# Exploring a minibinder interface, mutant by mutant

The target is a DUF6706 family protein from Sphingobacterium.

Target sequence: MIIREALKAKVSIPAKQNTIDLILTENGLVPENEYNPADETARRNMDLSQAGLILWICTNPKSVKELDYQITQQDITDLLNLRAGILRRWGVNDEFADEGPTIEIISELW

Starting minibinder: SKKERQEAFKNELKRMVREALEKYPDQEKEIQRFVKLMVLFGKYILRFIEDKKERRKRIKQNAEWMKQIAKRQGLTDLFPIVDVFEKGLLELN

All structures and binding effects here are computed predictions, not measurements.

## 1. Q6M+F9V

Does Q6M+F9V help or hinder the starting binder, our first parent? Neither, really: predicted binding is about the same, so the parent stays. Both helix 1 positions still touch the target's W110, and M6 adds a backbone hydrogen bond to it. Losses elsewhere, including binder K43's salt bridge to target E108, may offset that gain.

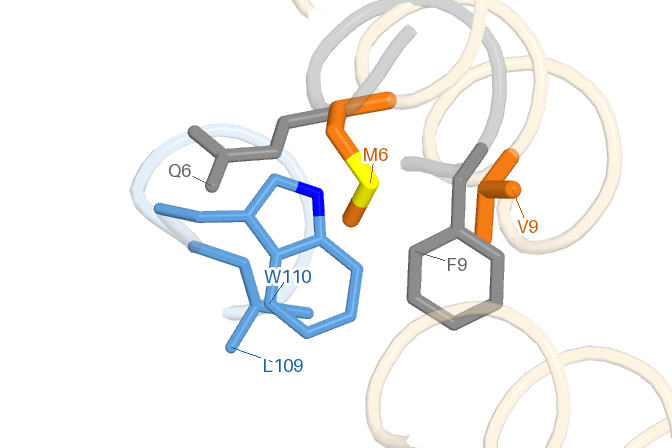
Q6M+F9V beside target L109 and W110, with old side chains in gray, new ones in orange and target residues in blue. These views use one predicted model apiece and draw its polar contacts as dashes; the text goes by what most predictions agree on, which may be fewer bonds.

## 2. L13R+N93Y

Is L13R+N93Y a better binder than the parent? No, it is predicted to be far worse. In the parent, L13 rests against target I106, while loop residue N93 grazes target W110. The mutant has no reliable modelled pose, so contacts cannot explain the result, though a charge beside isoleucine is plausibly costly.

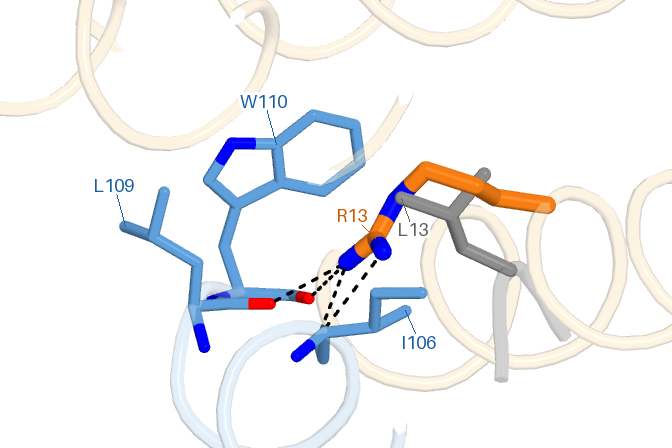
L13R with target I106, L109 and W110.

## 3. K14I+W65F

Would K14I+W65F outcompete the parent? No, it is expected to lose. The parent's K14 lies along target I103 and I106 and hydrogen-bonds to S107, while its W65 covers target P61 and I76. Isoleucine cannot make that bond and phenylalanine offers less surface, but the mutant's placement is too uncertain to confirm either explanation.

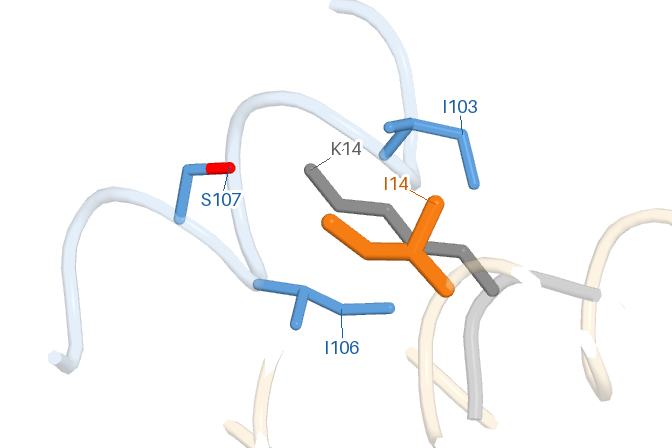
K14I with target I103, I106 and S107.

## 4. F9L+R33T

Is binding preserved, improved or reduced after F9L+R33T? Roughly preserved, in the prediction, and the parent stays. Binder position 9 loses steady contact with target W110, while T33 touches target Q73 as arginine did. Binder L13 now reaches W110, perhaps making up for the missing ring.

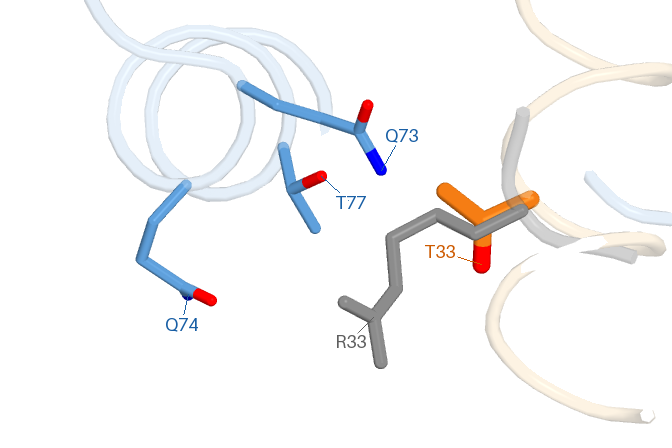
R33T beside target Q73, Q74 and T77.

## 5. E50R+Q61D

What is the verdict on E50R+Q61D: help, hindrance or neither? A predicted help, and this mutant becomes the parent. On binder helix 3, Q61 only brushes target K62, whereas the negatively charged D61 forms a salt bridge with it. Loop position 50 makes no steady target contact either way. The bridge is the likelier explanation, although neither replacement is tested alone.

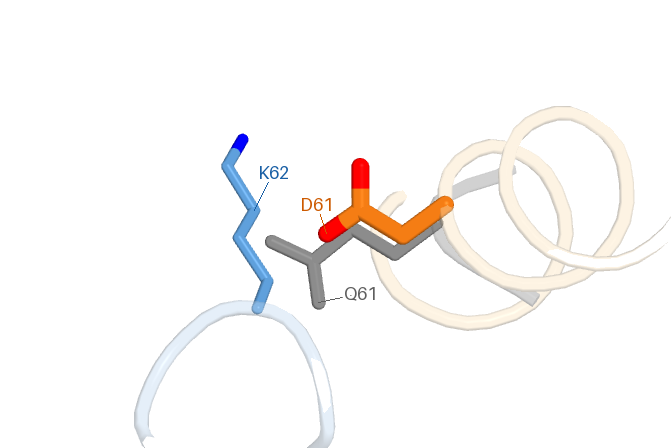
Q61D beside target K62.

## 6. Q32D+R72Q

Does Q32D+R72Q bind better than the parent? Yes, far better by prediction, and both replacements carry forward. Binder D32 keeps glutamine's contact with target T102 and adds a hydrogen bond, for which a carboxylate is a good acceptor. Position 72 gives up faint contact with target Q70 and I71. Binder V17 and V35 both gain contact with target I106, suggesting a closer hydrophobic fit, even though binder K36 loses its salt bridge to target D98.

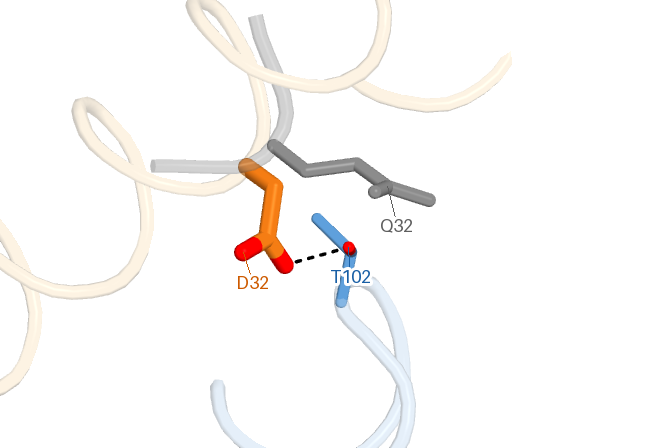
Q32D beside target T102.

## 7. D32S+V39F

Would D32S+V39F beat the parent to the target? No, it is predicted to lose badly. Binder S32 still hydrogen-bonds to target T102 but no longer nestles against it. The larger F39 keeps target I105 and I106 and reaches L109, while binder K10 loses its hold on L109. The ring may be crowding this stretch.

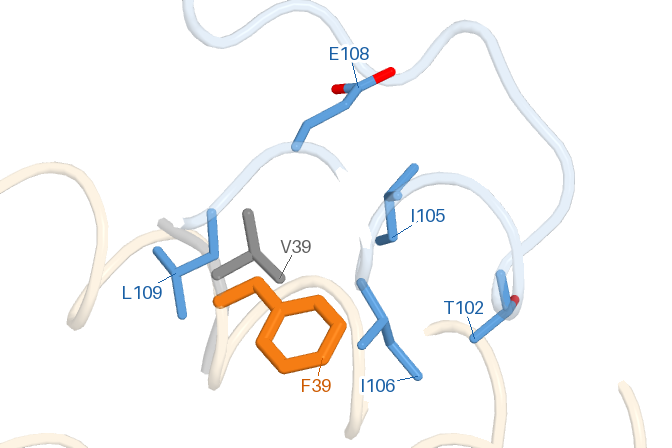
V39F among target I105, I106 and L109.

## 8. K14I+I69L

Does K14I+I69L preserve, improve or reduce binding? It sharply reduces predicted binding. Binder I14 still touches target I103 and I106 but lacks the hydrogen bond to S107, and binder K10 loses its bonds to the target backbone at S107 and L109. L69 meets target Q73 as before, so suspicion falls on helix 1's lost polar contacts.

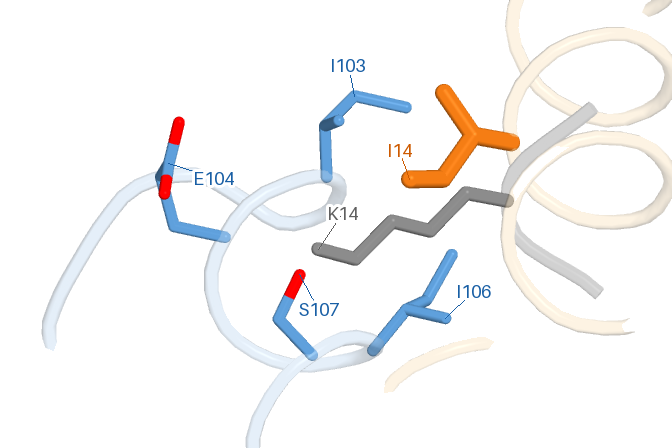
K14I beside target I103, E104, I106 and S107.

## 9. F41H+W65I

Is F41H+W65I a help, a hindrance or neither? A large hindrance, as modelled. Binder H41 keeps target T59 and P61 and adds a hydrogen bond to the backbone of C58. I65 retains target P61 and gains K62, but loses I71 and I76. This largely hydrophobic patch seems to prefer the broad cover of the original rings.

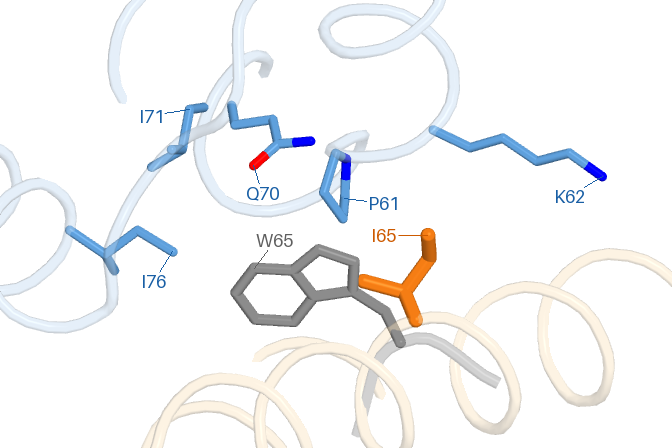
W65I with target P61, K62, I71 and I76.

## 10. V35I+L92M

Is it fair to call V35I+L92M a better binder than the parent? No, it is computed to be far worse. Binder I35 loses target I105 despite being larger, while M92 still touches target W110. Binder D32 and V39 also lose packing, so the extra bulk may unsettle helix 2.

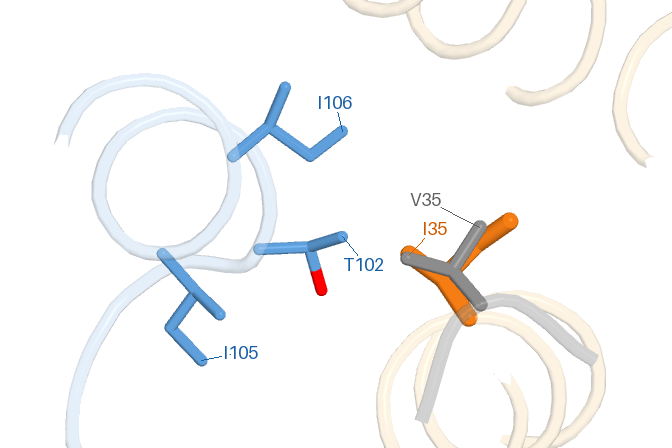
V35I beside target T102, I105 and I106.

## 11. F9L+R33Q

Could F9L+R33Q outcompete the parent? No, the prediction has it losing. Binder L9 only skims target W110, and Q33 trades packing against target Q73 for a hydrogen bond through its own backbone. F9L is tolerated alongside R33T in mutant 4, so the difference may lie in the glutamine or the changed parent.

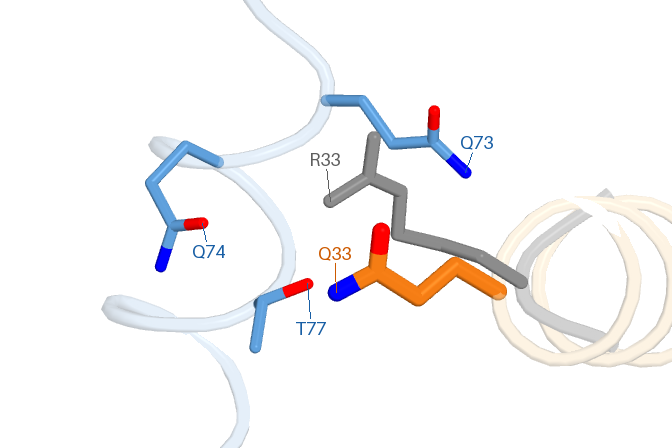
R33Q beside target Q73, Q74 and T77.

## 12. L13P+F34Y

After L13P+F34Y, does binding hold, rise or fall? It is predicted to fall steeply. The direct contacts change little: binder P13 still meets target I106, and Y34 remains at the fringe of target Q73. Proline disrupts helices, however, and a distorted helix 1 could explain why binder K10 loses its hydrogen bonds to the target backbone.

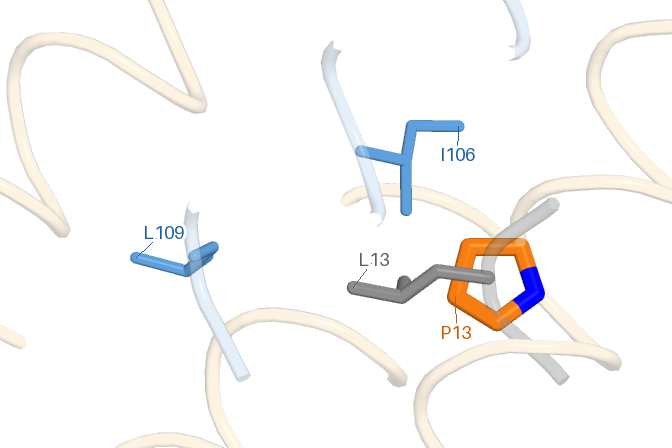
L13P beside target I106 and L109.

## 13. L40F+R47T

Does L40F+R47T help, hinder or do neither? It hinders predicted binding. Binder F40 adds target L55 and C58 to leucine's contacts with T59, L80 and F96. The short T47, though, loses arginine's salt bridge to target E95 and its hydrogen bond to the backbone of E108. Those losses may outweigh the added packing.

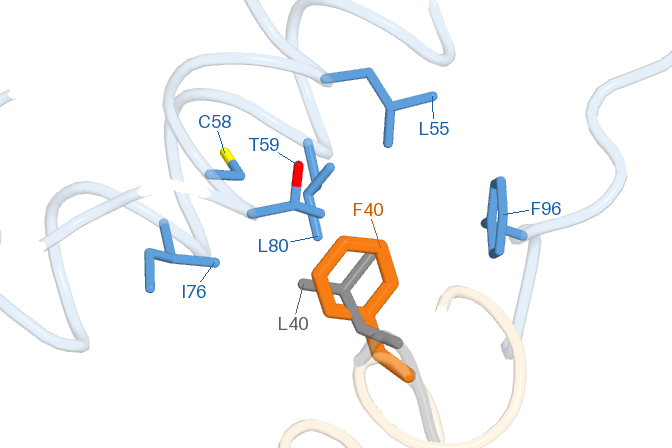
L40F among target L55, C58, T59, L80 and F96.

## 14. N62S+G88V

Should we expect N62S+G88V to bind better than the parent? No, it is modelled as worse. Binder N62 hydrogen-bonds to the backbone of target T59, which the shorter serine apparently cannot reach. V88 gains packing against target W110, but binder K10 loses its bonds to the target backbone at S107 and L109.

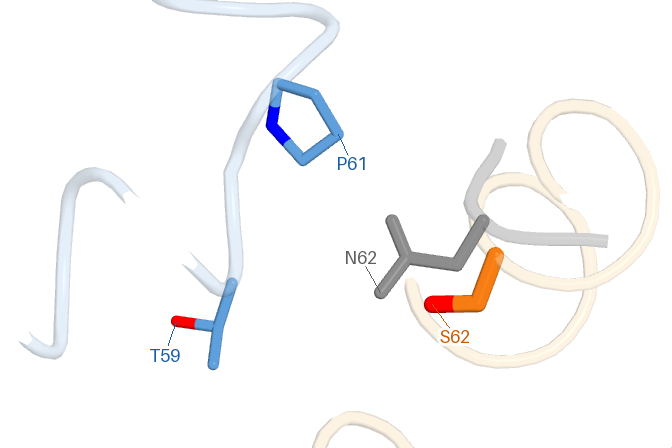
N62S beside target T59 and P61.

## 15. K36R+L37F

Would K36R+L37F win a contest with the parent? No, it is expected to lose. Binder R36 keeps target I105 and adds hydrogen bonds to the backbone of D98 and G100, while F37 settles against target I76, which leucine hardly reaches. These gains do not explain the decline, though binder L40 losing target L80 hints that the ring disturbs its neighbors.

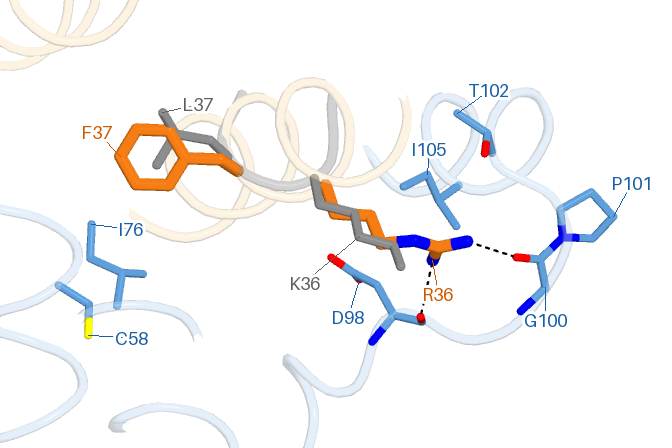
K36R+L37F with target I76, D98, G100 and I105.

## 16. K36R+L37I

Is binding preserved, improved or reduced with K36R+L37I? Improved, by prediction, and this mutant becomes the parent. Binder R36 again bonds to the target backbone at D98 and G100, while I37 turns leucine's glancing contacts with target Q73 and I76 into steady packing. Only position 37 differs from mutant 15, so isoleucine is favored over phenylalanine here, perhaps for its compact shape. Arginine's own contribution remains untested.

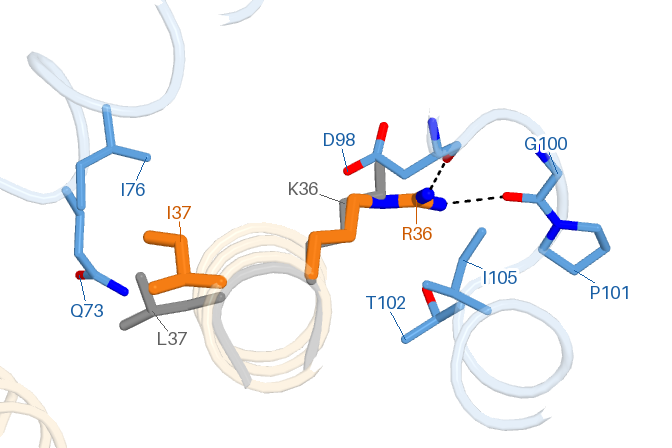
K36R+L37I with target Q73, I76, D98 and G100.

## 17. R18E+N62T

How does R18E+N62T fare: help, hindrance or neither? A predicted hindrance. Binder position 18 still touches target I103 despite its reversed charge. T62 loses the hydrogen bond to target T59's backbone, just as serine does, which suggests that asparagine's reach matters without clearing E18 of blame.

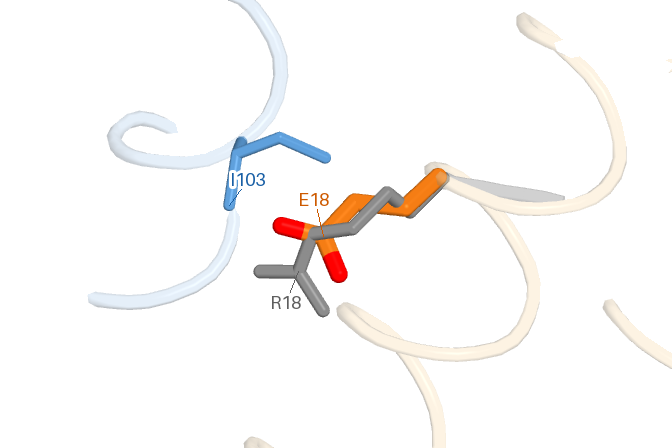
R18E beside target I103.

## 18. I37R+F85N

Does I37R+F85N make a better binder than the parent? No, a far worse one in the prediction. Binder R37 keeps its packing and adds hydrogen bonds to target Q73 and T77, while N85 loses only a faint touch on target L109. These contacts hardly explain the drop. Arginine may be costly beside target I76, or losing F85 may weaken the binder's own fold.

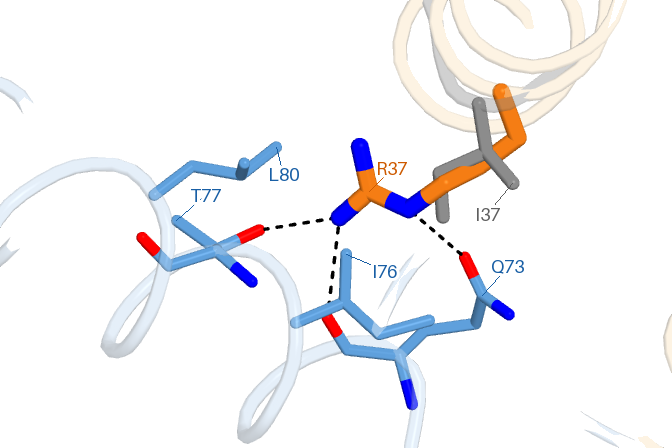
I37R beside target Q73, I76, T77 and L80.

## What this target wants

The best design is mutant 16, which carries Q32D+K36R+L37I+E50R+Q61D+R72Q. It is predicted to bind far better than the start, with a confidently modelled interface.

Final sequence: SKKERQEAFKNELKRMVREALEKYPDQEKEIDRFVRIMVLFGKYILRFIRDKKERRKRIKDNAEWMKQIAKQQGLTDLFPIVDVFEKGLLELN

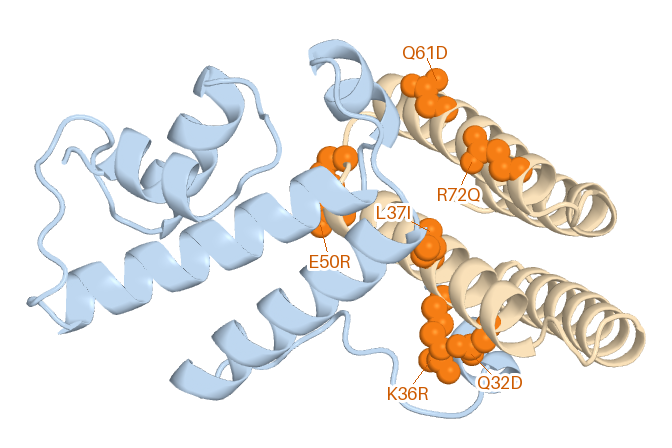
The final complex, with the target in pale blue, the binder in pale orange and side chains that differ from the start as orange spheres.

The predictions favor hydrophobic side chains sized to their sites. Compact binder residues L13, V17, V35 and V39 cover the target's I103, I105 and I106, while binder I37 fits against target I76. The binder's L40 and aromatic F41, Y44 and W65 cover the surface around target T59, P61, I76 and F96, and its F9, L46 and L92 meet target W110.

Around that packing, they favor polar side chains that reach a partner: binder D32 to target T102, D61 to target K62, K14 to target S107 and R47 to target E95. Binder K10, R36 and N62 donate hydrogen bonds to the target's backbone.

Since the replacements come in pairs, most single-position lessons are inferences. Still, the predictions argue against proline or arginine at binder position 13, extra bulk at 35, 37 and 39, smaller residues at 65, and side chains too short to keep the bonds at 14, 47 and 62. A new contact appears to be worth little if it unseats the ones around it.